Side chain replacements in a nanobody against a bacterial S4 domain protein

A tryptophan on a helix was the most distinctive residue of the site studied here, with lysines, acidic residues and greasy loop side chains nearby. It belonged to the target, a bacterial RNA-binding S4 domain-containing protein, and the binder was a nanobody. All structures and binding effects described here were computed, so however plausible they seem, they are predictions and not measurements.

Target sequence: MPSTQPITEDYIKLDSFLKWQNLVDTGGAAKQMIQDGEIRVNGKIETRRGRKLVKGDKVTFKGKTLTVEI

Starting nanobody: ELQLVESGGGLVQAGGSLTVSCAASGDTAGIKVSGWSRQAPGKERELVAEIFRDGDTNYADTVKGRFTISRDNAKNTLYLQMNSLKPEDTAMYYCAALSRVSGGPLAIHWGQGTQVTVSG

Computed backbone of the complex, before any changes:
């Protein structure tokens, strides 16, 4: 591999992002909504609550799309 | 550890102004986003303002034009200037931060809250 270092960009996990935005009240509610396929990341359904989100990623919930700004 | 301590809450008349402050201590270098959330009795917590490391800001529609978030990096202090206050702004105001912990994801940190009560 040409790269000798892992990428260390800042990221937030999807469940934490939903909590920060006040889209869910608890981590358990975030987990259930994500695992039920209610959340899209960059246009695709995401079922992993630990999905890494970086600056510029787009999260869609109930027709509302938010851009990750970190 | 990162610690956040709010101050400056109190009772204020409708139409008045108030500034709340948040002193950050400990591992402050990892903070990427700071913000203010509020929670009124019987209501869900609402993110009202955030400020990013590059200085960009976002506000909830309910407070745009009336509230200003700012930061003094030399003092590790976050401010929320609240103007044209309404009784509906009555809430516990929480300082919050998204902070990077040693190679991991950004994690949410909360302060204890400071009460703002708007009468009249």
């Amino acid at each position: 591999m040409p790269s000798t270092q892992p990428i260390t960009e800042d990221y937030i996990k999807l469940d934490s992002f939903l909590k920060w935005q006040n889209l869910v009240d608890t981590g358990g509610a975030a987990k259930q909504m994500i695992q039920d396929g209610e959340i899209r990341v960059n246009g695709k359904i995401e079922t992993r609550r630990g999905r890494k989100l970086v600056k510029g990623d787009k999260v869609t919930f109930k027709g509302k799309t938010l851009t990750v700004e970190i | 550890e990162l610690q956040l301590v709010e101050s400056g809450g109190g009772l204020v008349q409708a139409g008045g102004s108030l500034t709340v402050s948040c002193a950050a201590s400990g591992d402050t270098a990892g903070i990427k986003v700071s913000g203010w959330s509020r929670q009124a009795p019987g209501k869900e917590r609402e993110l009202v303002a955030e400020i990013f490391r590059d200085g960009d800001t976002n506000y909830a529609d309910t407070v745009k034009g009336r509230f200003t978030i700012s930061r003094d990096n030399a003092k590790n202090t976050l401010y929320l200037q609240m103007n044209s206050l309404k009784p509906e702004d009555t809430a516990m105001y929480y300082c919050a931060a998204l902070s990077r912990v040693s190679g991991g994801p950004l994690a949410i940190h909360w302060g204890q809250g400071t009460q703002v009560t708007v009468s009249g």

Residues were numbered sequentially along each chain, not by an antibody scheme. At the start, the binder's Val33, Leu47, Ala96, Leu98 and Ile108 surrounded target Trp20, and its Glu50 hydrogen bonded to that tryptophan. Binder Lys32 and Arg100 formed salt bridges with target Asp10, while Pro105 and Leu106 of CDR3, the third binding loop, lay along target Tyr11. Each variant was made from the best design so far, the incumbent, and compared with it.

The first variant changed Arg100 to Tyr in CDR3 and was predicted to be harmful. The arginine had paired with target Asp10, and with tyrosine the binder could not be placed reliably. A neutral ring was probably a poor substitute for a positive charge beside a carboxylate.

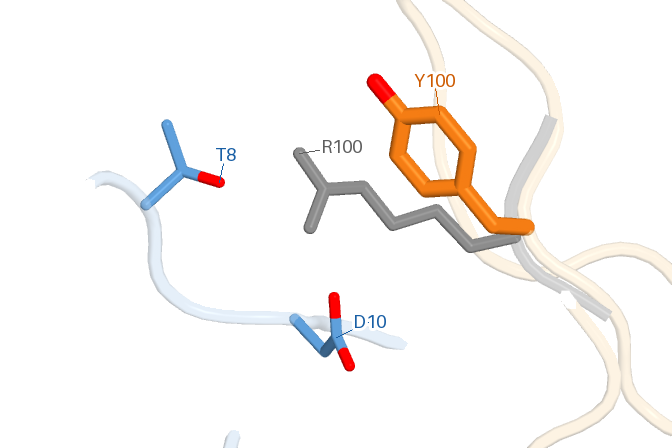
Arg100 to Tyr near target Thr8 and Asp10, with the old side chain gray, the new one orange and target residues blue. Throughout, dashed lines are the polar contacts of just the one model drawn; the text counts only contacts that most of the models share.

Changing Pro105 to Leu in CDR3 was predicted to be very helpful, and this variant became the incumbent. Like proline, leucine rested against target Tyr11 and Lys13. Next door, binder Gly104 gained a backbone hydrogen bond with the backbone of Tyr11, although binder Leu106 lost contact with target Ile12. Removing proline's ring may have let the loop settle along the target chain while keeping a greasy side chain in place.

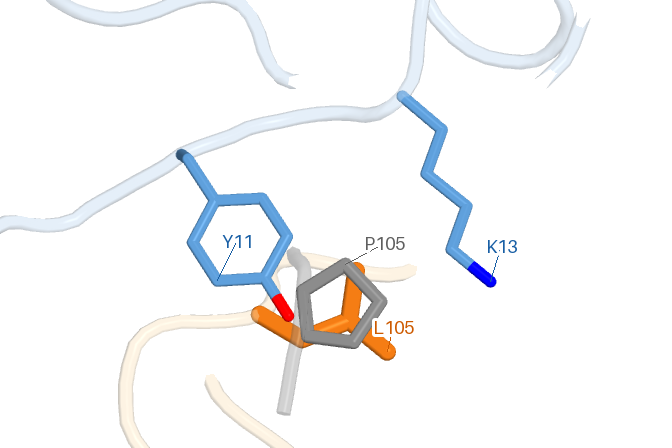
Pro105 to Leu beside target Tyr11 and Lys13.

Two CDR3 replacements together, Arg100 to Ser and Gly104 to Ile, were predicted to be very harmful. Serine gave up the salt bridge to target Asp10 and found no lasting partner. Isoleucine kept the backbone bond to target Tyr11 and added packing against Ile7, Thr8, Glu9 and Tyr11. More contacts did not make a better design, though this pair alone could not show which replacement was responsible.

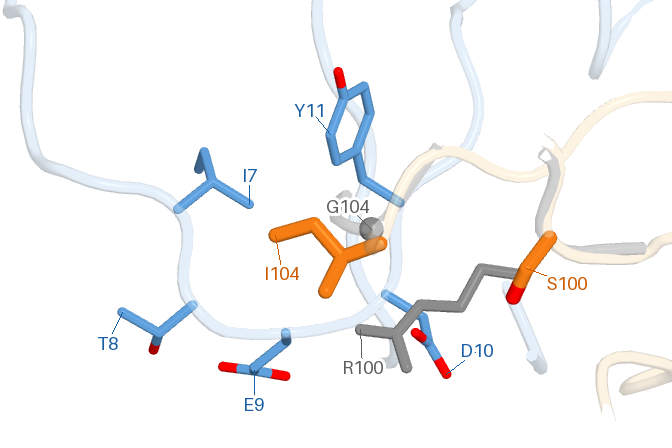
Arg100 to Ser and Gly104 to Ile along the target stretch from Ile7 to Tyr11.

For Ile108 to Val, also in CDR3, the predicted effect was harmful. Isoleucine had touched Ser16, Lys19 and Trp20 on the target helix, whereas valine reached only Ser16 and Trp20. Being one carbon shorter, it apparently covered the helix less fully.

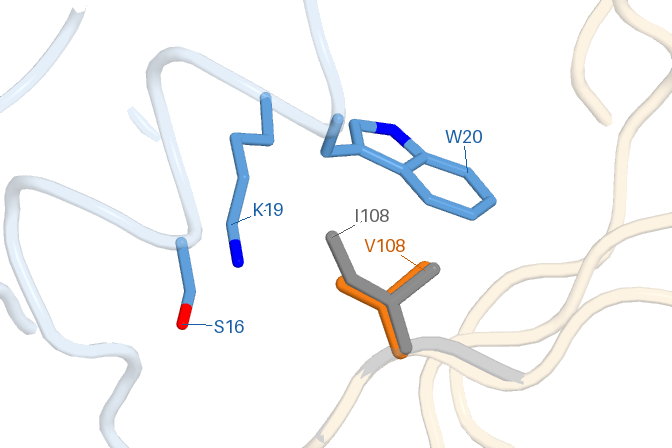
Ile108 to Val against target Ser16, Lys19 and Trp20.

A variant combining Leu105 to Val with Leu106 to Phe was predicted to be strongly harmful. Binder Leu105 had lain against target Tyr11 and Lys13, and Leu106 against Asp10, Tyr11 and Ile70, with its backbone bonded to that of Tyr11. No dependable arrangement emerged for the variant. Valine's branching near the backbone or phenylalanine's bulk could each have disturbed this close fit.

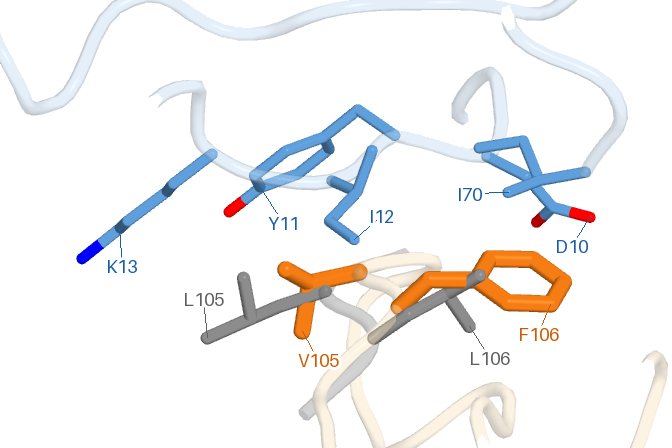
Leu105 to Val and Leu106 to Phe among target Asp10, Tyr11, Ile12, Lys13 and Ile70.

Pairing Ala97 to Lys with Leu106 to Arg in CDR3 was predicted to be very harmful. The alanine had only grazed target Trp20, while the leucine had sat against target Asp10, Tyr11 and Ile70. The variant's position on the target was uncertain. Long charged side chains may have been hard to house where nonpolar ones had been, but their effects were not separated.

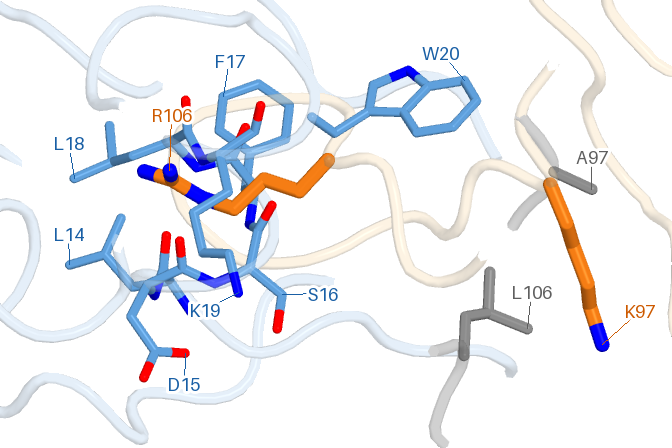
Ala97 to Lys and Leu106 to Arg, overlaid on the earlier pose, with target residues Leu14 through Trp20.

In CDR1, changing Gly35 to Phe was predicted to be highly harmful. Glycine had made only glancing contact with target Trp20, and phenylalanine yielded no trustworthy model of the complex. Aromatic rings often pack well on tryptophan, but this spot probably lacked room for a broad, rigid one.

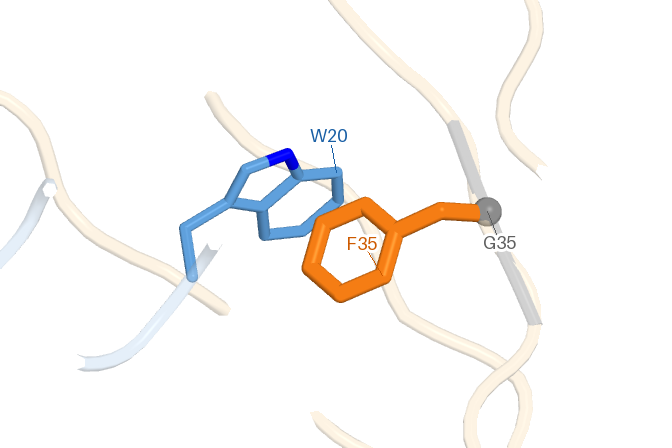
Gly35 to Phe, overlaid on the earlier pose, beside target Trp20.

The CDR1 replacements Thr28 to Val and Lys32 to Arg were together predicted to be helpful, and both entered the incumbent. Position 28 had no lasting contact with the target before or after. Arg32 lay against target Asp10 and formed a salt bridge with it, as lysine had. Arginine's flat guanidinium group may suit a carboxylate better, but the contacts did not explain the gain, and neither replacement was tried alone.

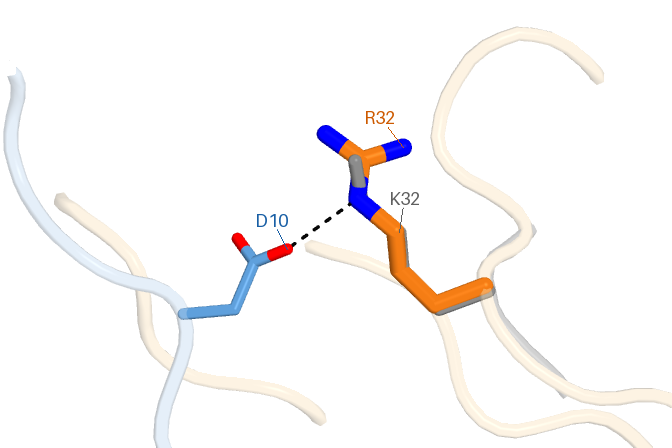
Lys32 to Arg beside target Asp10.

Taking Arg32 to Tyr was predicted to be very harmful. Tyrosine hydrogen bonded to target Asp10 and touched both Asp10 and Ile70, but the salt bridge was gone, and binder Val33 lost its own contact with Ile70. This suggested that a neutral hydrogen bond could not stand in for charge pairing here.

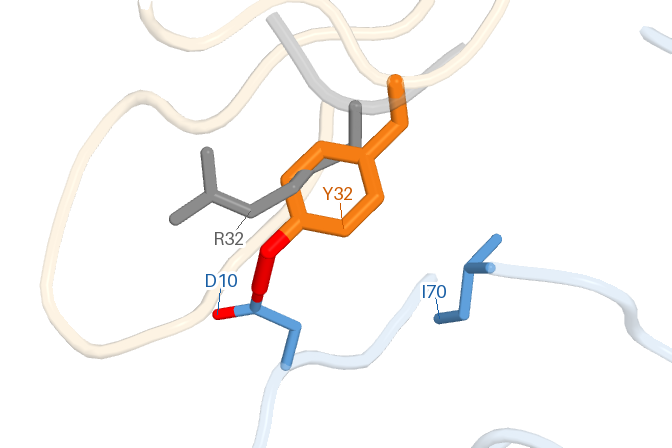
Arg32 to Tyr with target Asp10 and Ile70.

Back in CDR3, the prediction for Ile108 to Asp was strongly harmful. Where isoleucine had covered target Ser16, Lys19 and Trp20, aspartate left the binder without a reliable placement. Although Lys19 offered an opposite charge, this patch seemed to call for nonpolar cover, which also fitted the milder loss with valine.

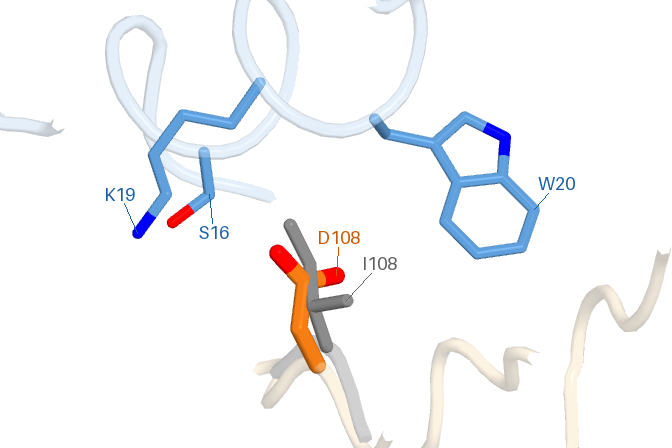
Ile108 to Asp, overlaid on the earlier pose, with target Ser16, Lys19 and Trp20.

The variant that changed Gly35 to Trp was predicted to be very harmful. Glycine's faint contact with target Trp20 gave way to a complex that could not be modelled with confidence. As with phenylalanine, crowding by a rigid ring was the likely cause.

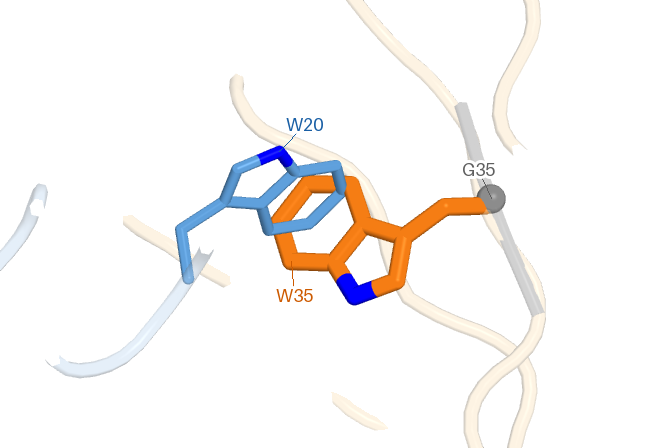
Gly35 to Trp, overlaid on the earlier pose, next to target Trp20.

In CDR2, Glu50 to Leu was predicted to be harmless but of no clear benefit, so the incumbent stayed. The hydrogen bond to target Trp20 was exchanged for nonpolar packing, and binder Trp110 also came against that tryptophan. The lost bond and the added packing may have roughly cancelled.

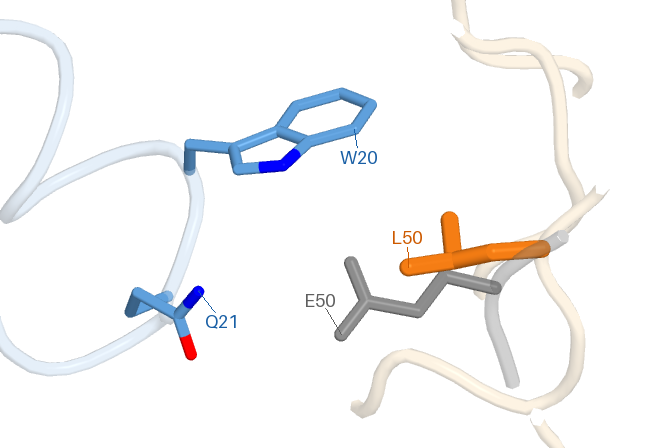
Glu50 to Leu near target Trp20 and Gln21.

Changing Gly35 to Lys was predicted to be helpful, and it was carried forward. Where glycine had scarcely reached target Trp20, lysine lay against it and hydrogen bonded to its backbone, while binder Glu50 lost its own bond to that residue. Position 35 therefore did not have to be small. A slim, flexible chain could apparently thread in where rings could not and bring its amino group to a backbone oxygen.

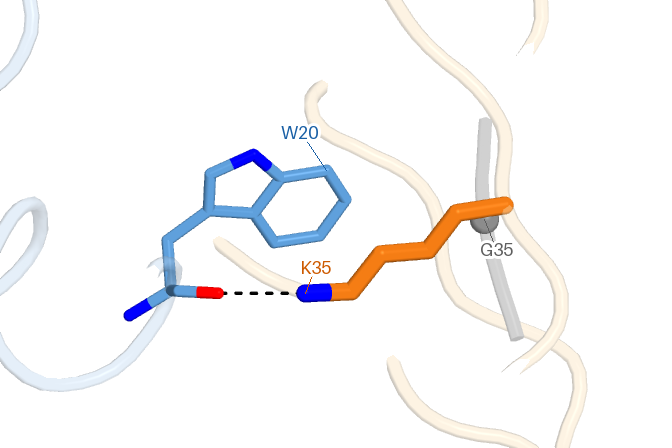
Gly35 to Lys beside target Trp20.

In CDR3, Leu105 to Tyr was predicted to be harmful. Tyrosine touched target Tyr11 and Lys13 just as leucine had, so the contacts left the loss unexplained. Leucine's smaller aliphatic shape may simply have fitted that surface better.

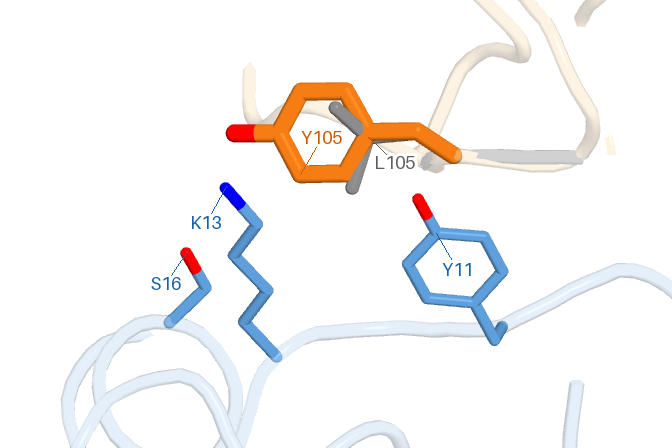
Leu105 to Tyr with target Tyr11, Lys13 and Ser16.

One position earlier, Gly104 to Tyr was predicted to be very harmful. Glycine's backbone had bonded to that of target Tyr11, but tyrosine held no consistent contact. The binder shifted on the target, and its Arg100 lost a hydrogen bond that it made in the incumbent to the backbone of target Thr8. The loop may have depended on glycine's small size or backbone freedom.

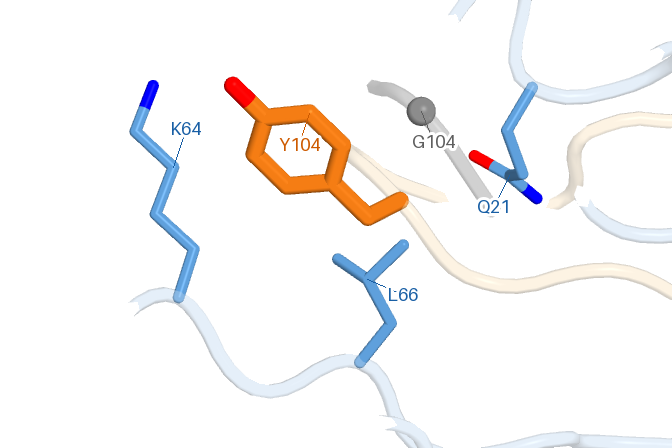
Gly104 to Tyr, with the earlier binder overlaid on the new pose, near target Gln21, Lys64 and Leu66.

Combining Arg100 to Gly with Gly104 to Pro gave a variant predicted to be highly harmful. Arginine had engaged target Thr8 and Asp10, and glycine the backbone of target Tyr11; with both replaced, no convincing pose was found. One replacement removed a charge, and the other stiffened the backbone and removed its amide hydrogen, so either could have contributed.

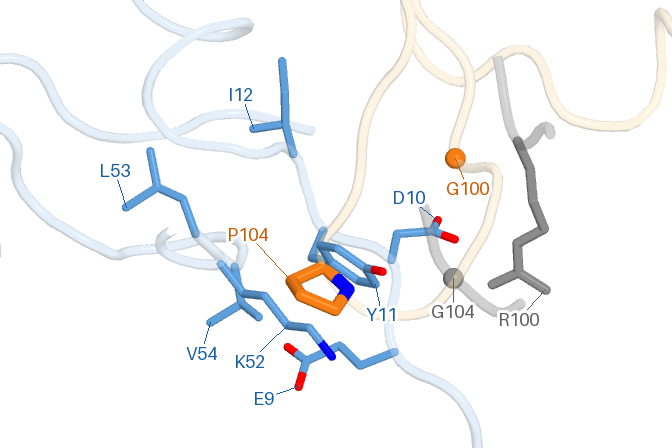
Arg100 to Gly and Gly104 to Pro, overlaid on the earlier pose, with target Glu9 through Ile12 and Lys52 through Val54.

Arg53 to Lys in CDR2, made together with Arg100 to Tyr, was predicted to be very harmful. Neither residue at binder position 53 engaged the target steadily. Tyr100 touched target Asp10 and hydrogen bonded to it, but lacked arginine's salt bridge and its bond to target Thr8. Binder Arg32 also stopped packing against Asp10, and binder Glu50 came near the like charge of target Glu69. Tyr100 was the likelier cause, having been unfavorable alone in the starting design, though Lys53 could not be excluded.

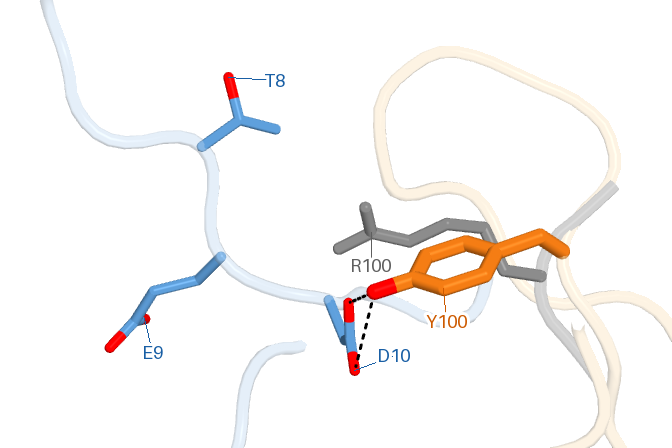
Arg100 to Tyr beside target Thr8, Glu9 and Asp10.

The charge reversal Glu50 to Lys was predicted to be harmless, leaving the design about level, and it was not kept. In the incumbent, the glutamate only brushed target Trp20, whereas lysine formed a salt bridge with target Glu69. The cost of drawing water away from the charges may have offset their attraction.

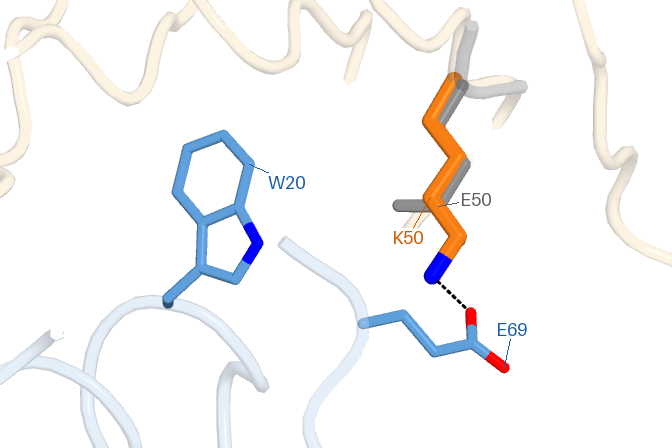
Glu50 to Lys with target Trp20 and Glu69.

On its own, Gly104 to Ile was predicted to be strongly harmful. The backbone bond to target Tyr11 disappeared, isoleucine found no stable contact, and the binder moved. Its Arg32 no longer packed against target Asp10, and its Arg100 lost the bond to target Thr8. Isoleucine was thus unfavorable even with Arg100 present, supporting the inference that this loop needed glycine here.

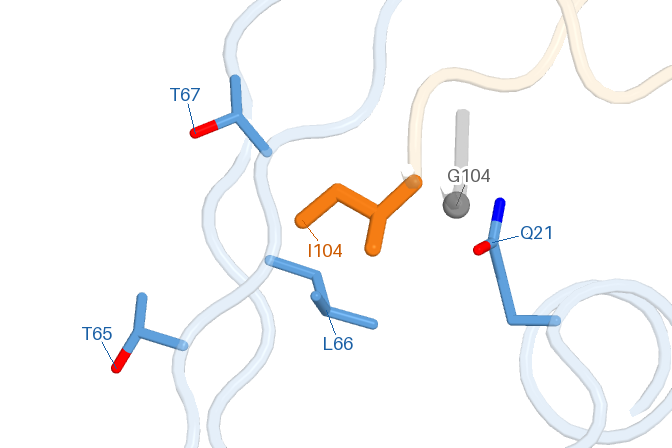
Gly104 to Ile, with the earlier binder overlaid on the new pose, near target Gln21, Thr65, Leu66 and Thr67.

The best design overall carried Thr28 to Val, Lys32 to Arg, Gly35 to Lys and Pro105 to Leu. It was predicted to be far better than the start, and its interface was modelled with confidence.

Final nanobody: ELQLVESGGGLVQAGGSLTVSCAASGDVAGIRVSKWSRQAPGKERELVAEIFRDGDTNYADTVKGRFTISRDNAKNTLYLQMNSLKPEDTAMYYCAALSRVSGGLLAIHWGQGTQVTVSG

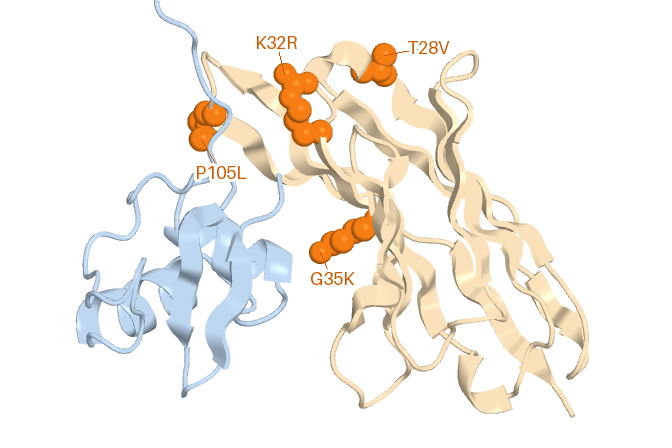
The whole final complex, with the target pale blue, the binder pale orange and the side chains that differ from the start as orange spheres.

Around target Trp20, the predictions favored nonpolar cover from binder Val33, Ala96, Leu98 and Ile108, with a slender Lys35 reaching the tryptophan's backbone. At target Asp10, they favored positive charge, supplied by arginines at binder positions 32 and 100. Along target Tyr11, they favored the binder's Gly104, Leu105 and Leu106, with the outer two pairing backbone to backbone and both leucines lying against the target. Binder position 50 was tolerant, accepting glutamate, leucine or lysine about equally.

The predictions argued against aromatic rings at binder positions 32, 35, 100 and 105, a bulky side chain at 104, and a shorter or acidic one at 108. Replacing Leu106 also looked risky, though it was only tried alongside other changes. Overall, they favored side chains that fitted the available space while preserving the salt bridges to target Asp10 and the backbone pairing with target Tyr11.